# Designing a nanobody against a Vibrionales DUF4402 protein

How do you grip a surface with hardly any large side chains? This site on a DUF4402 domain-containing protein from Vibrionales consisted mostly of small aliphatic and polar residues spread over strands and loops, with one acidic group. Every structure and outcome here was computed, and none was checked by experiment.

Target sequence: MNTFVKITALSALTFSSMNAFAASDTFDATLEVKQAITMTRTSNLDFGIITSDRTTDVVIAQGEAGAATFTIDGGAGEVVDVAIAGTNLVNGANNVAATFDFSPTLTLTGGTAELKIGGTAEVSTATLVAGTYSASVPVDVTYQ

Starting nanobody: EVQLVESGGGLVQAGGSLRLSCVASGIDVELYTLAWYRQPPGNERDWVATINDATINYADSVKGRFTVSRDNAKNTLYLQMNSLEPEDTATYYCWDAANDIWGQGTLVTVSS

Numbering is sequential along each chain, with no antibody scheme. Initially, the binder's CDR1 lay against target Ala135 and Pro138, CDR2 hydrogen-bonded to Ser134 and Ser136, and CDR3 met Thr87, Asn88 and Val90. Each candidate was made from the best design so far, called the parent sequence.

## 1. E30G+A97P+A98K

Swapping in E30G+A97P+A98K was predicted to leave a far weaker binder, with no reliable placement on the target. CDR1 Glu30 had made no lasting contact, but in CDR3, Ala97 had hydrogen-bonded through its backbone to target Asn88, and Ala98 had rested on target Thr87. Proline may have disturbed that backbone, though the substitutions were not separated. All were dropped.

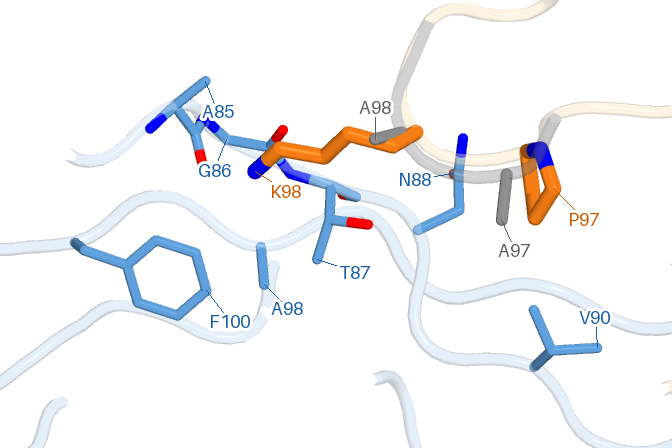
A98K and A97P overlaid on the parent's pose near target Thr87 and Asn88, with old side chains gray, new ones orange and target residues blue. In every panel, a dashed line is a polar contact in that particular model; the text counts only contacts that most of the models share.

## 2. L31R+T33V

The L31R+T33V variant was predicted to associate far more readily and became the parent sequence. In CDR1, Arg31 kept leucine's contact with target Pro138 and added a salt bridge to Asp140. Binder Val33 gave up threonine's hydrogen bond to the target Ser136 backbone but reached Val90 as well as Ala135. Elsewhere, binder Trp95 gained contact with target Asn88, while CDR2 lost two hydrogen bonds to target Ser136. Charge pairing and nonpolar packing plausibly outweighed those losses.

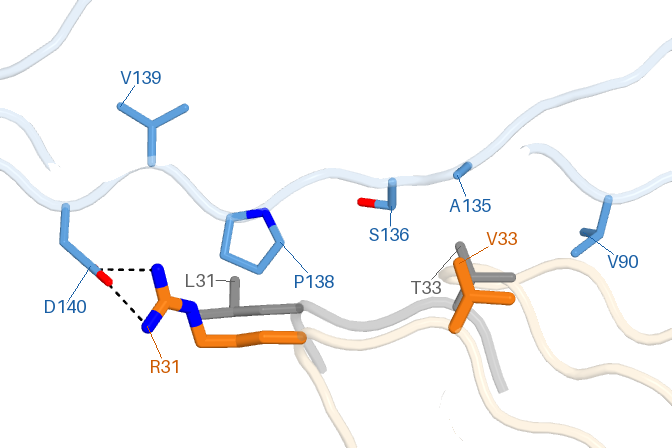
L31R and T33V beside target Val90, Ala135, Pro138 and Asp140.

## 3. Y32E+V33L

My read on Y32E+V33L was a large loss in predicted affinity, so the parent sequence stayed. Binder Tyr32 had leaned on target Pro138, and Val33 on target Val90 and Ala135, but the variant found no dependable pose. Leucine may have been too bulky, or glutamate unwelcome near target Asp140.

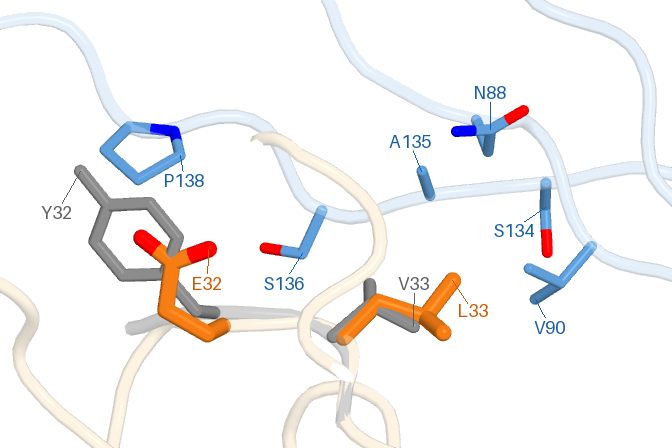
V33L and Y32E overlaid on the parent's pose near target Val90, Ala135 and Pro138.

## 4. R31P+A97G+D100E

Applied to this binder, R31P+A97G+D100E was predicted to be highly detrimental and was discarded. No convincing complex emerged. Proline could not supply the salt bridge to target Asp140, and glycine may have loosened the CDR3 backbone paired with target Asn88, which binder Asp100 had only grazed.

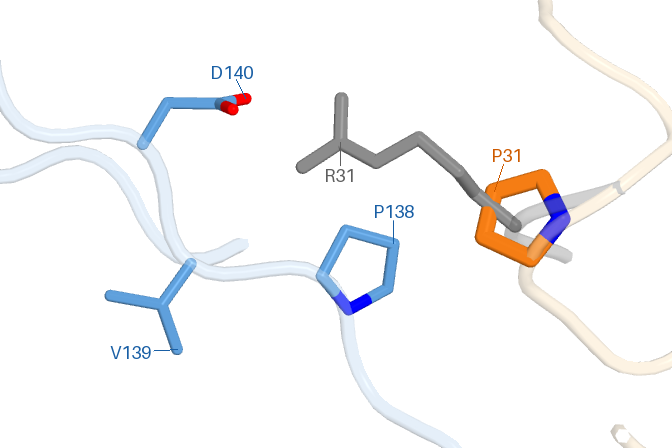
R31P overlaid on the parent's pose near target Pro138, Val139 and Asp140.

## 5. R31S+T50A+A97S

Introducing R31S+T50A+A97S gave a far weaker predicted binder of uncertain placement, and it was set aside. It removed the charge facing target Asp140, shortened CDR2 Thr50, which had brushed target Val90 and Gly92, and altered the residue paired with target Asn88. Any of these could have contributed.

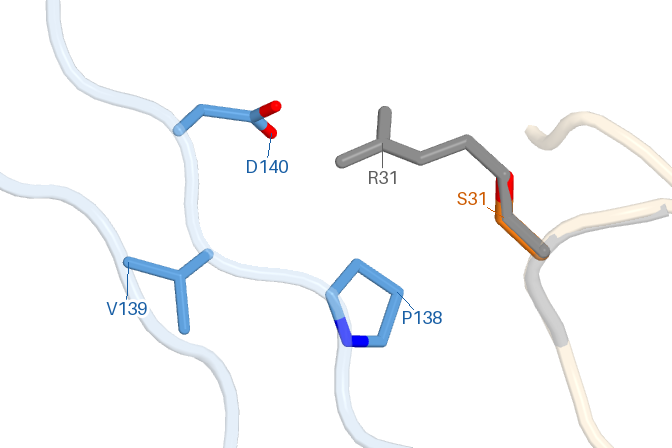
R31S superimposed on the parent's pose beside target Pro138 and Asp140.

## 6. D53Q

The D53Q variant was modelled as associating less readily and was not kept. In CDR2, Asp53 had skimmed target Ser136, whereas glutamine packed against it, and binder Asn52 regained a hydrogen bond to that serine. These added contacts did not explain the decline.

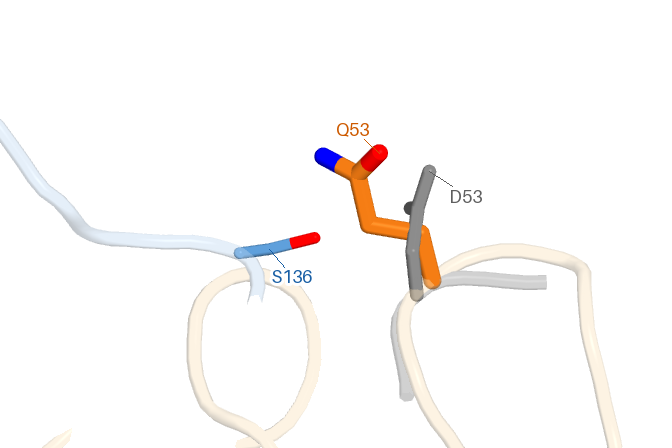
D53Q beside target Ser136.

## 7. N52M

I read N52M as a loss in predicted affinity, leaving the parent sequence unchanged. CDR2 Asn52 had hydrogen-bonded to target Ser134 and the Ser136 backbone. Methionine covered the same stretch without those bonds, and new contacts from binder Val33 and Asp53 to target Ser136 apparently did not compensate.

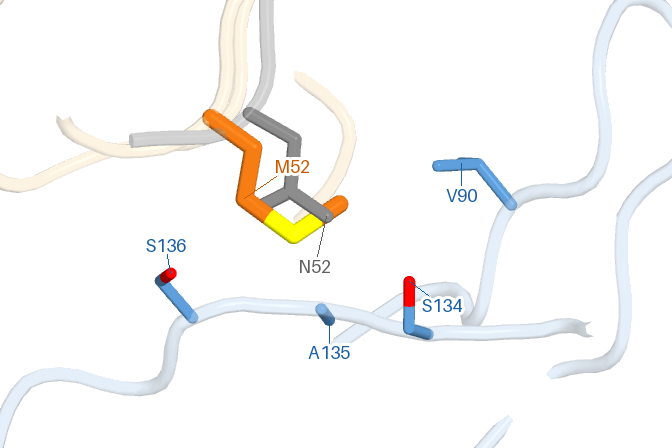
N52M beside target Ser134, Ala135 and Ser136.

## 8. A97S

On its own, A97S was predicted to be very damaging to binding and was rejected. Binder Ala97 had made two hydrogen bonds through its backbone to target Asn88, yet the serine variant could not be placed reliably. Serine has the same backbone groups, so its hydroxyl perhaps fitted poorly or changed the loop's shape. This substitution alone could have accounted for candidate 5.

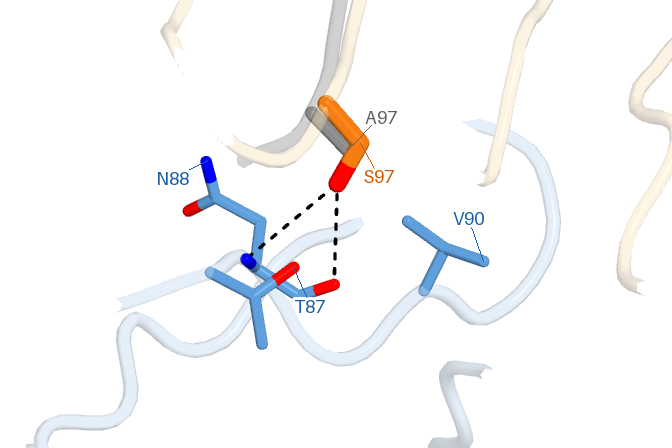
A97S beside target Thr87, Asn88 and Val90.

## 9. Y32L

Swapping in Y32L was expected to leave a far weaker binder, so tyrosine stayed. Its ring had lain against target Pro138, a common favorable pairing, and leucine yielded no trustworthy pose. That single contact did not establish why the loss was so large.

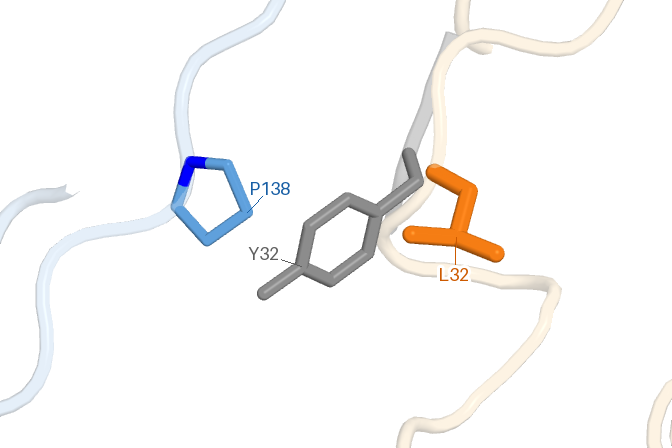
Y32L overlaid on the parent's pose near target Pro138.

## 10. A98N

The A98N variant was predicted to associate more readily and became the parent sequence. Where CDR3 Ala98 had simply rested on target Thr87, asparagine hydrogen-bonded to both Thr87 and the target Ser136 backbone. Its amide probably helped by bridging two segments of the site. Binder Val33 also gained contact with target Ser136.

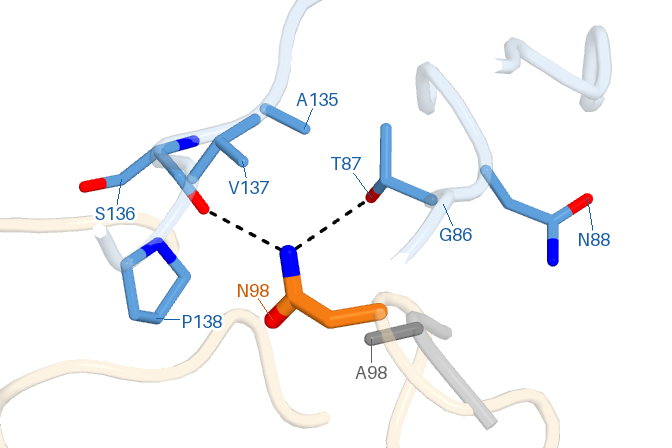
A98N beside target Thr87, Asn88 and Ser136.

## 11. N52Y

My read on N52Y was a drop in computed affinity, and it was not carried forward. Tyrosine kept a hydrogen bond to target Ser134 but lost the Ala135 packing and the bond to the Ser136 backbone. Although binder Asp53 gained a bond to that serine, the compact amide seemed the better fit.

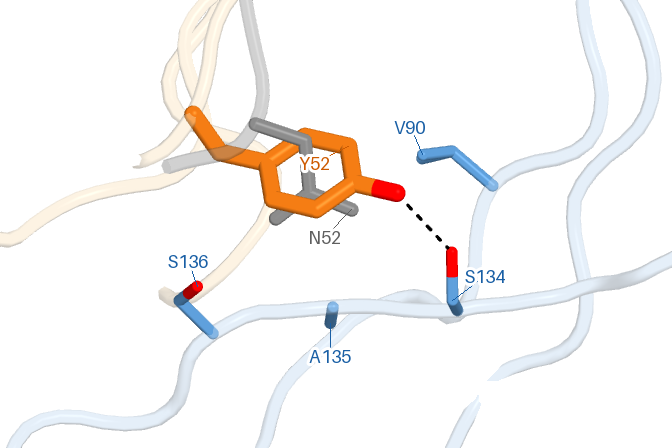
N52Y beside target Ser134, Ala135 and Ser136.

## 12. N98S

Applied here, N98S was predicted to be strongly detrimental, so asparagine remained. Serine bonded to the target Gly86 backbone, apparently too short to bridge Thr87 and Ser136. Binder Arg31 also lost a hydrogen bond to the target Val139 backbone, and binder Val33 lost contact with target Ser136.

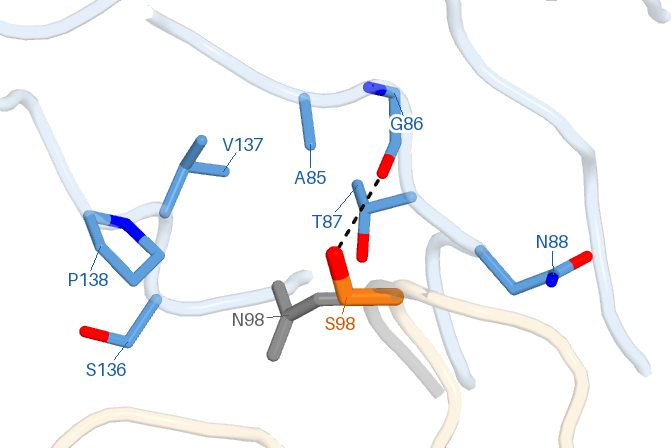
N98S beside target Gly86, Thr87 and Ser136.

## 13. R31K+V33T+N98S

Introducing R31K+V33T+N98S left a much weaker predicted binder, which was dropped. Despite its charge, binder Lys31 made no salt bridge and only grazed target Ser136 through Pro138. Binder Thr33 regained its bond to the target Ser136 backbone but lost Val90, while binder Ser98 bonded only to target Thr87. Each looked conservative, yet each sacrificed a contact.

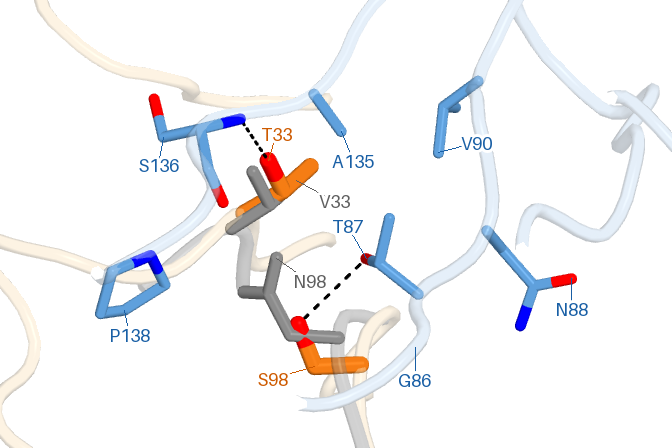
N98S and V33T beside target Thr87, Val90, Ala135 and Ser136.

## 14. Y32Q+T55D+N99R

The Y32Q+T55D+N99R variant was computed to associate more readily and became the parent sequence. CDR3 Arg99 settled against target Ala85, which asparagine had hardly reached. Binder Gln32 touched target Pro138 more lightly than tyrosine had, and CDR2 position 55 made no stable contact before or after. The new packing may have helped, but no substitution could be credited alone. Evidently, position 32 did not need a ring in this combination.

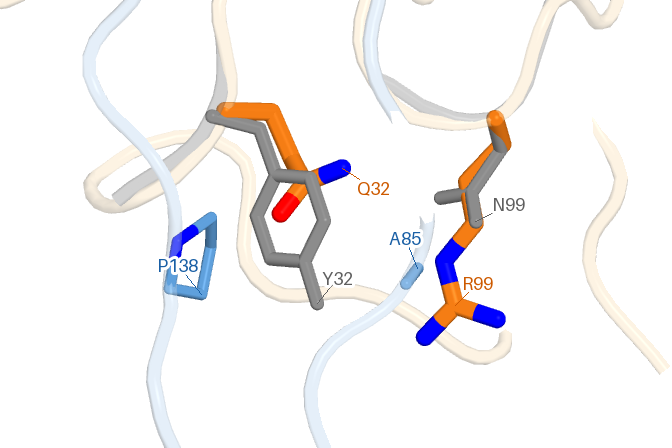
N99R and Y32Q beside target Ala85 and Pro138.

## 15. V33M+R99K

I read V33M+R99K as a steep loss in predicted affinity, and neither substitution was kept. The variant had no credible pose. Methionine may have crowded target Val90, Ala135 and Ser136, where valine had fitted, or lysine may have failed to replace arginine against target Ala85.

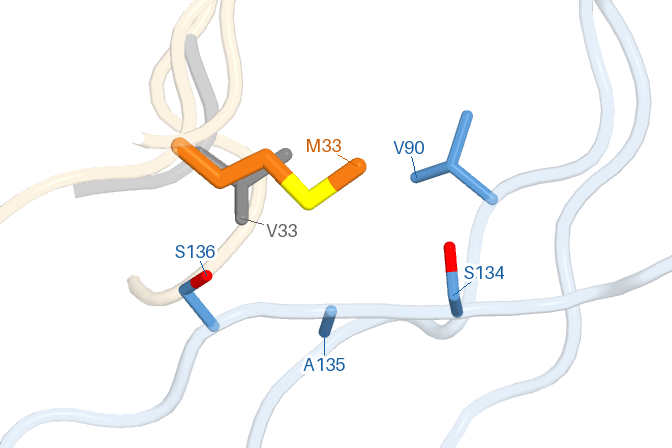
V33M beside target Val90, Ala135 and Ser136.

## 16. N98K+D100S

In this binder, N98K+D100S was predicted to harm binding severely and was rejected. No reliable complex formed in the modelling. Binder Asp100 had only brushed target Asn88, so losing the asparagine bridge between target Thr87 and Ser136 seemed the likelier cause, though it was not isolated.

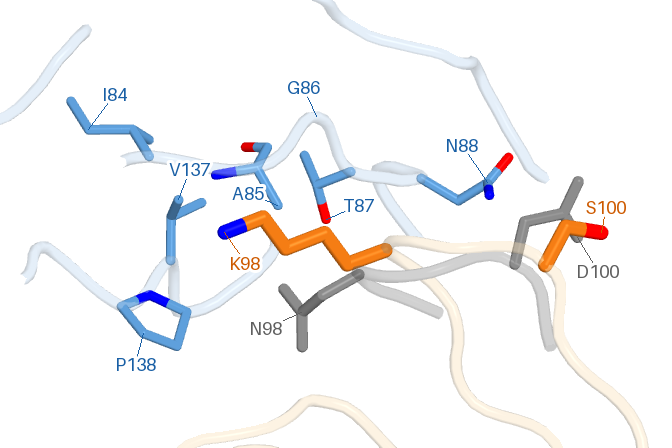
N98K and D100S overlaid on the parent's pose near target Thr87 and Asn88.

## 17. V33I+T50H

Swapping in V33I+T50H was predicted to leave a far weaker binder with no settled placement, so the parent sequence stood. Binder Val33 had packed against target Val90, and binder Thr50 had skimmed it. Enlarging both may have overfilled that space.

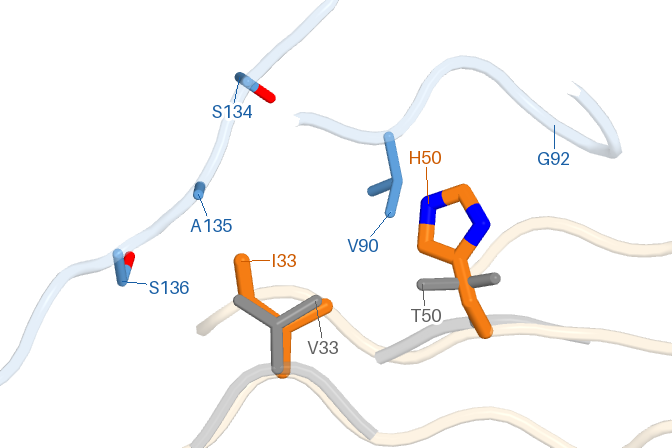
V33I and T50H beside target Val90, Gly92 and Ala135.

## What the predictions favored

The best design was candidate 14, carrying L31R+Y32Q+T33V+T55D+A98N+N99R. It was predicted to bind far better than the start, with a confidently modelled interface.

Final sequence: EVQLVESGGGLVQAGGSLRLSCVASGIDVERQVLAWYRQPPGNERDWVATINDADINYADSVKGRFTVSRDNAKNTLYLQMNSLEPEDTATYYCWDANRDIWGQGTLVTVSS

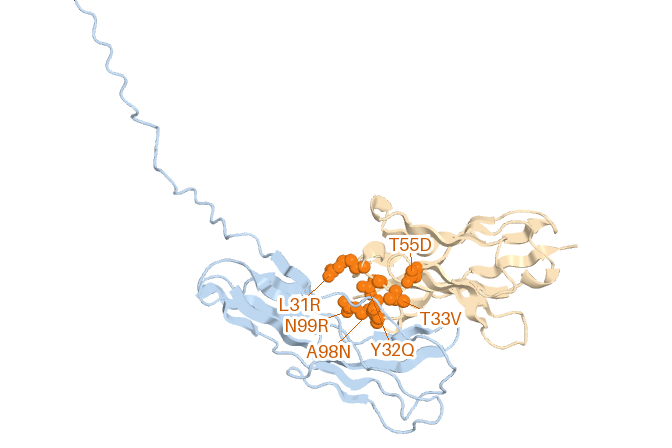
The whole final complex, with the target pale blue, the binder pale orange and side chains that differ from the start as orange spheres.

In CDR1, the predictions favored Arg31, which reached target Pro138, Val139 and Asp140, together with a compact, nonpolar Val33 against target Val90 and Ala135. Neither position was varied alone. Single substitutions gave firmer support to three binder residues: Asn52, whose amide bonded to target Ser134 and Ser136; Ala97, whose backbone paired with target Asn88; and Asn98, which bridged target Thr87 and Ser136.

Binder Arg99 added packing on target Ala85. Framework Trp47 covered target Gly92 and Ala93, and CDR3 Trp95 covered target Asn88, Val90 and Asn95, although neither tryptophan was tested.

On the binder, the predictions argued against serine at 97 or 98, methionine or tyrosine at 52, glutamine at 53 and leucine at 32. Every combination that replaced Arg31, enlarged Val33 or put lysine at 98 also fared badly. Overall, they favored small side chains where the chains packed closely, amides that reached the target's backbone, and an arginine facing its acidic residue.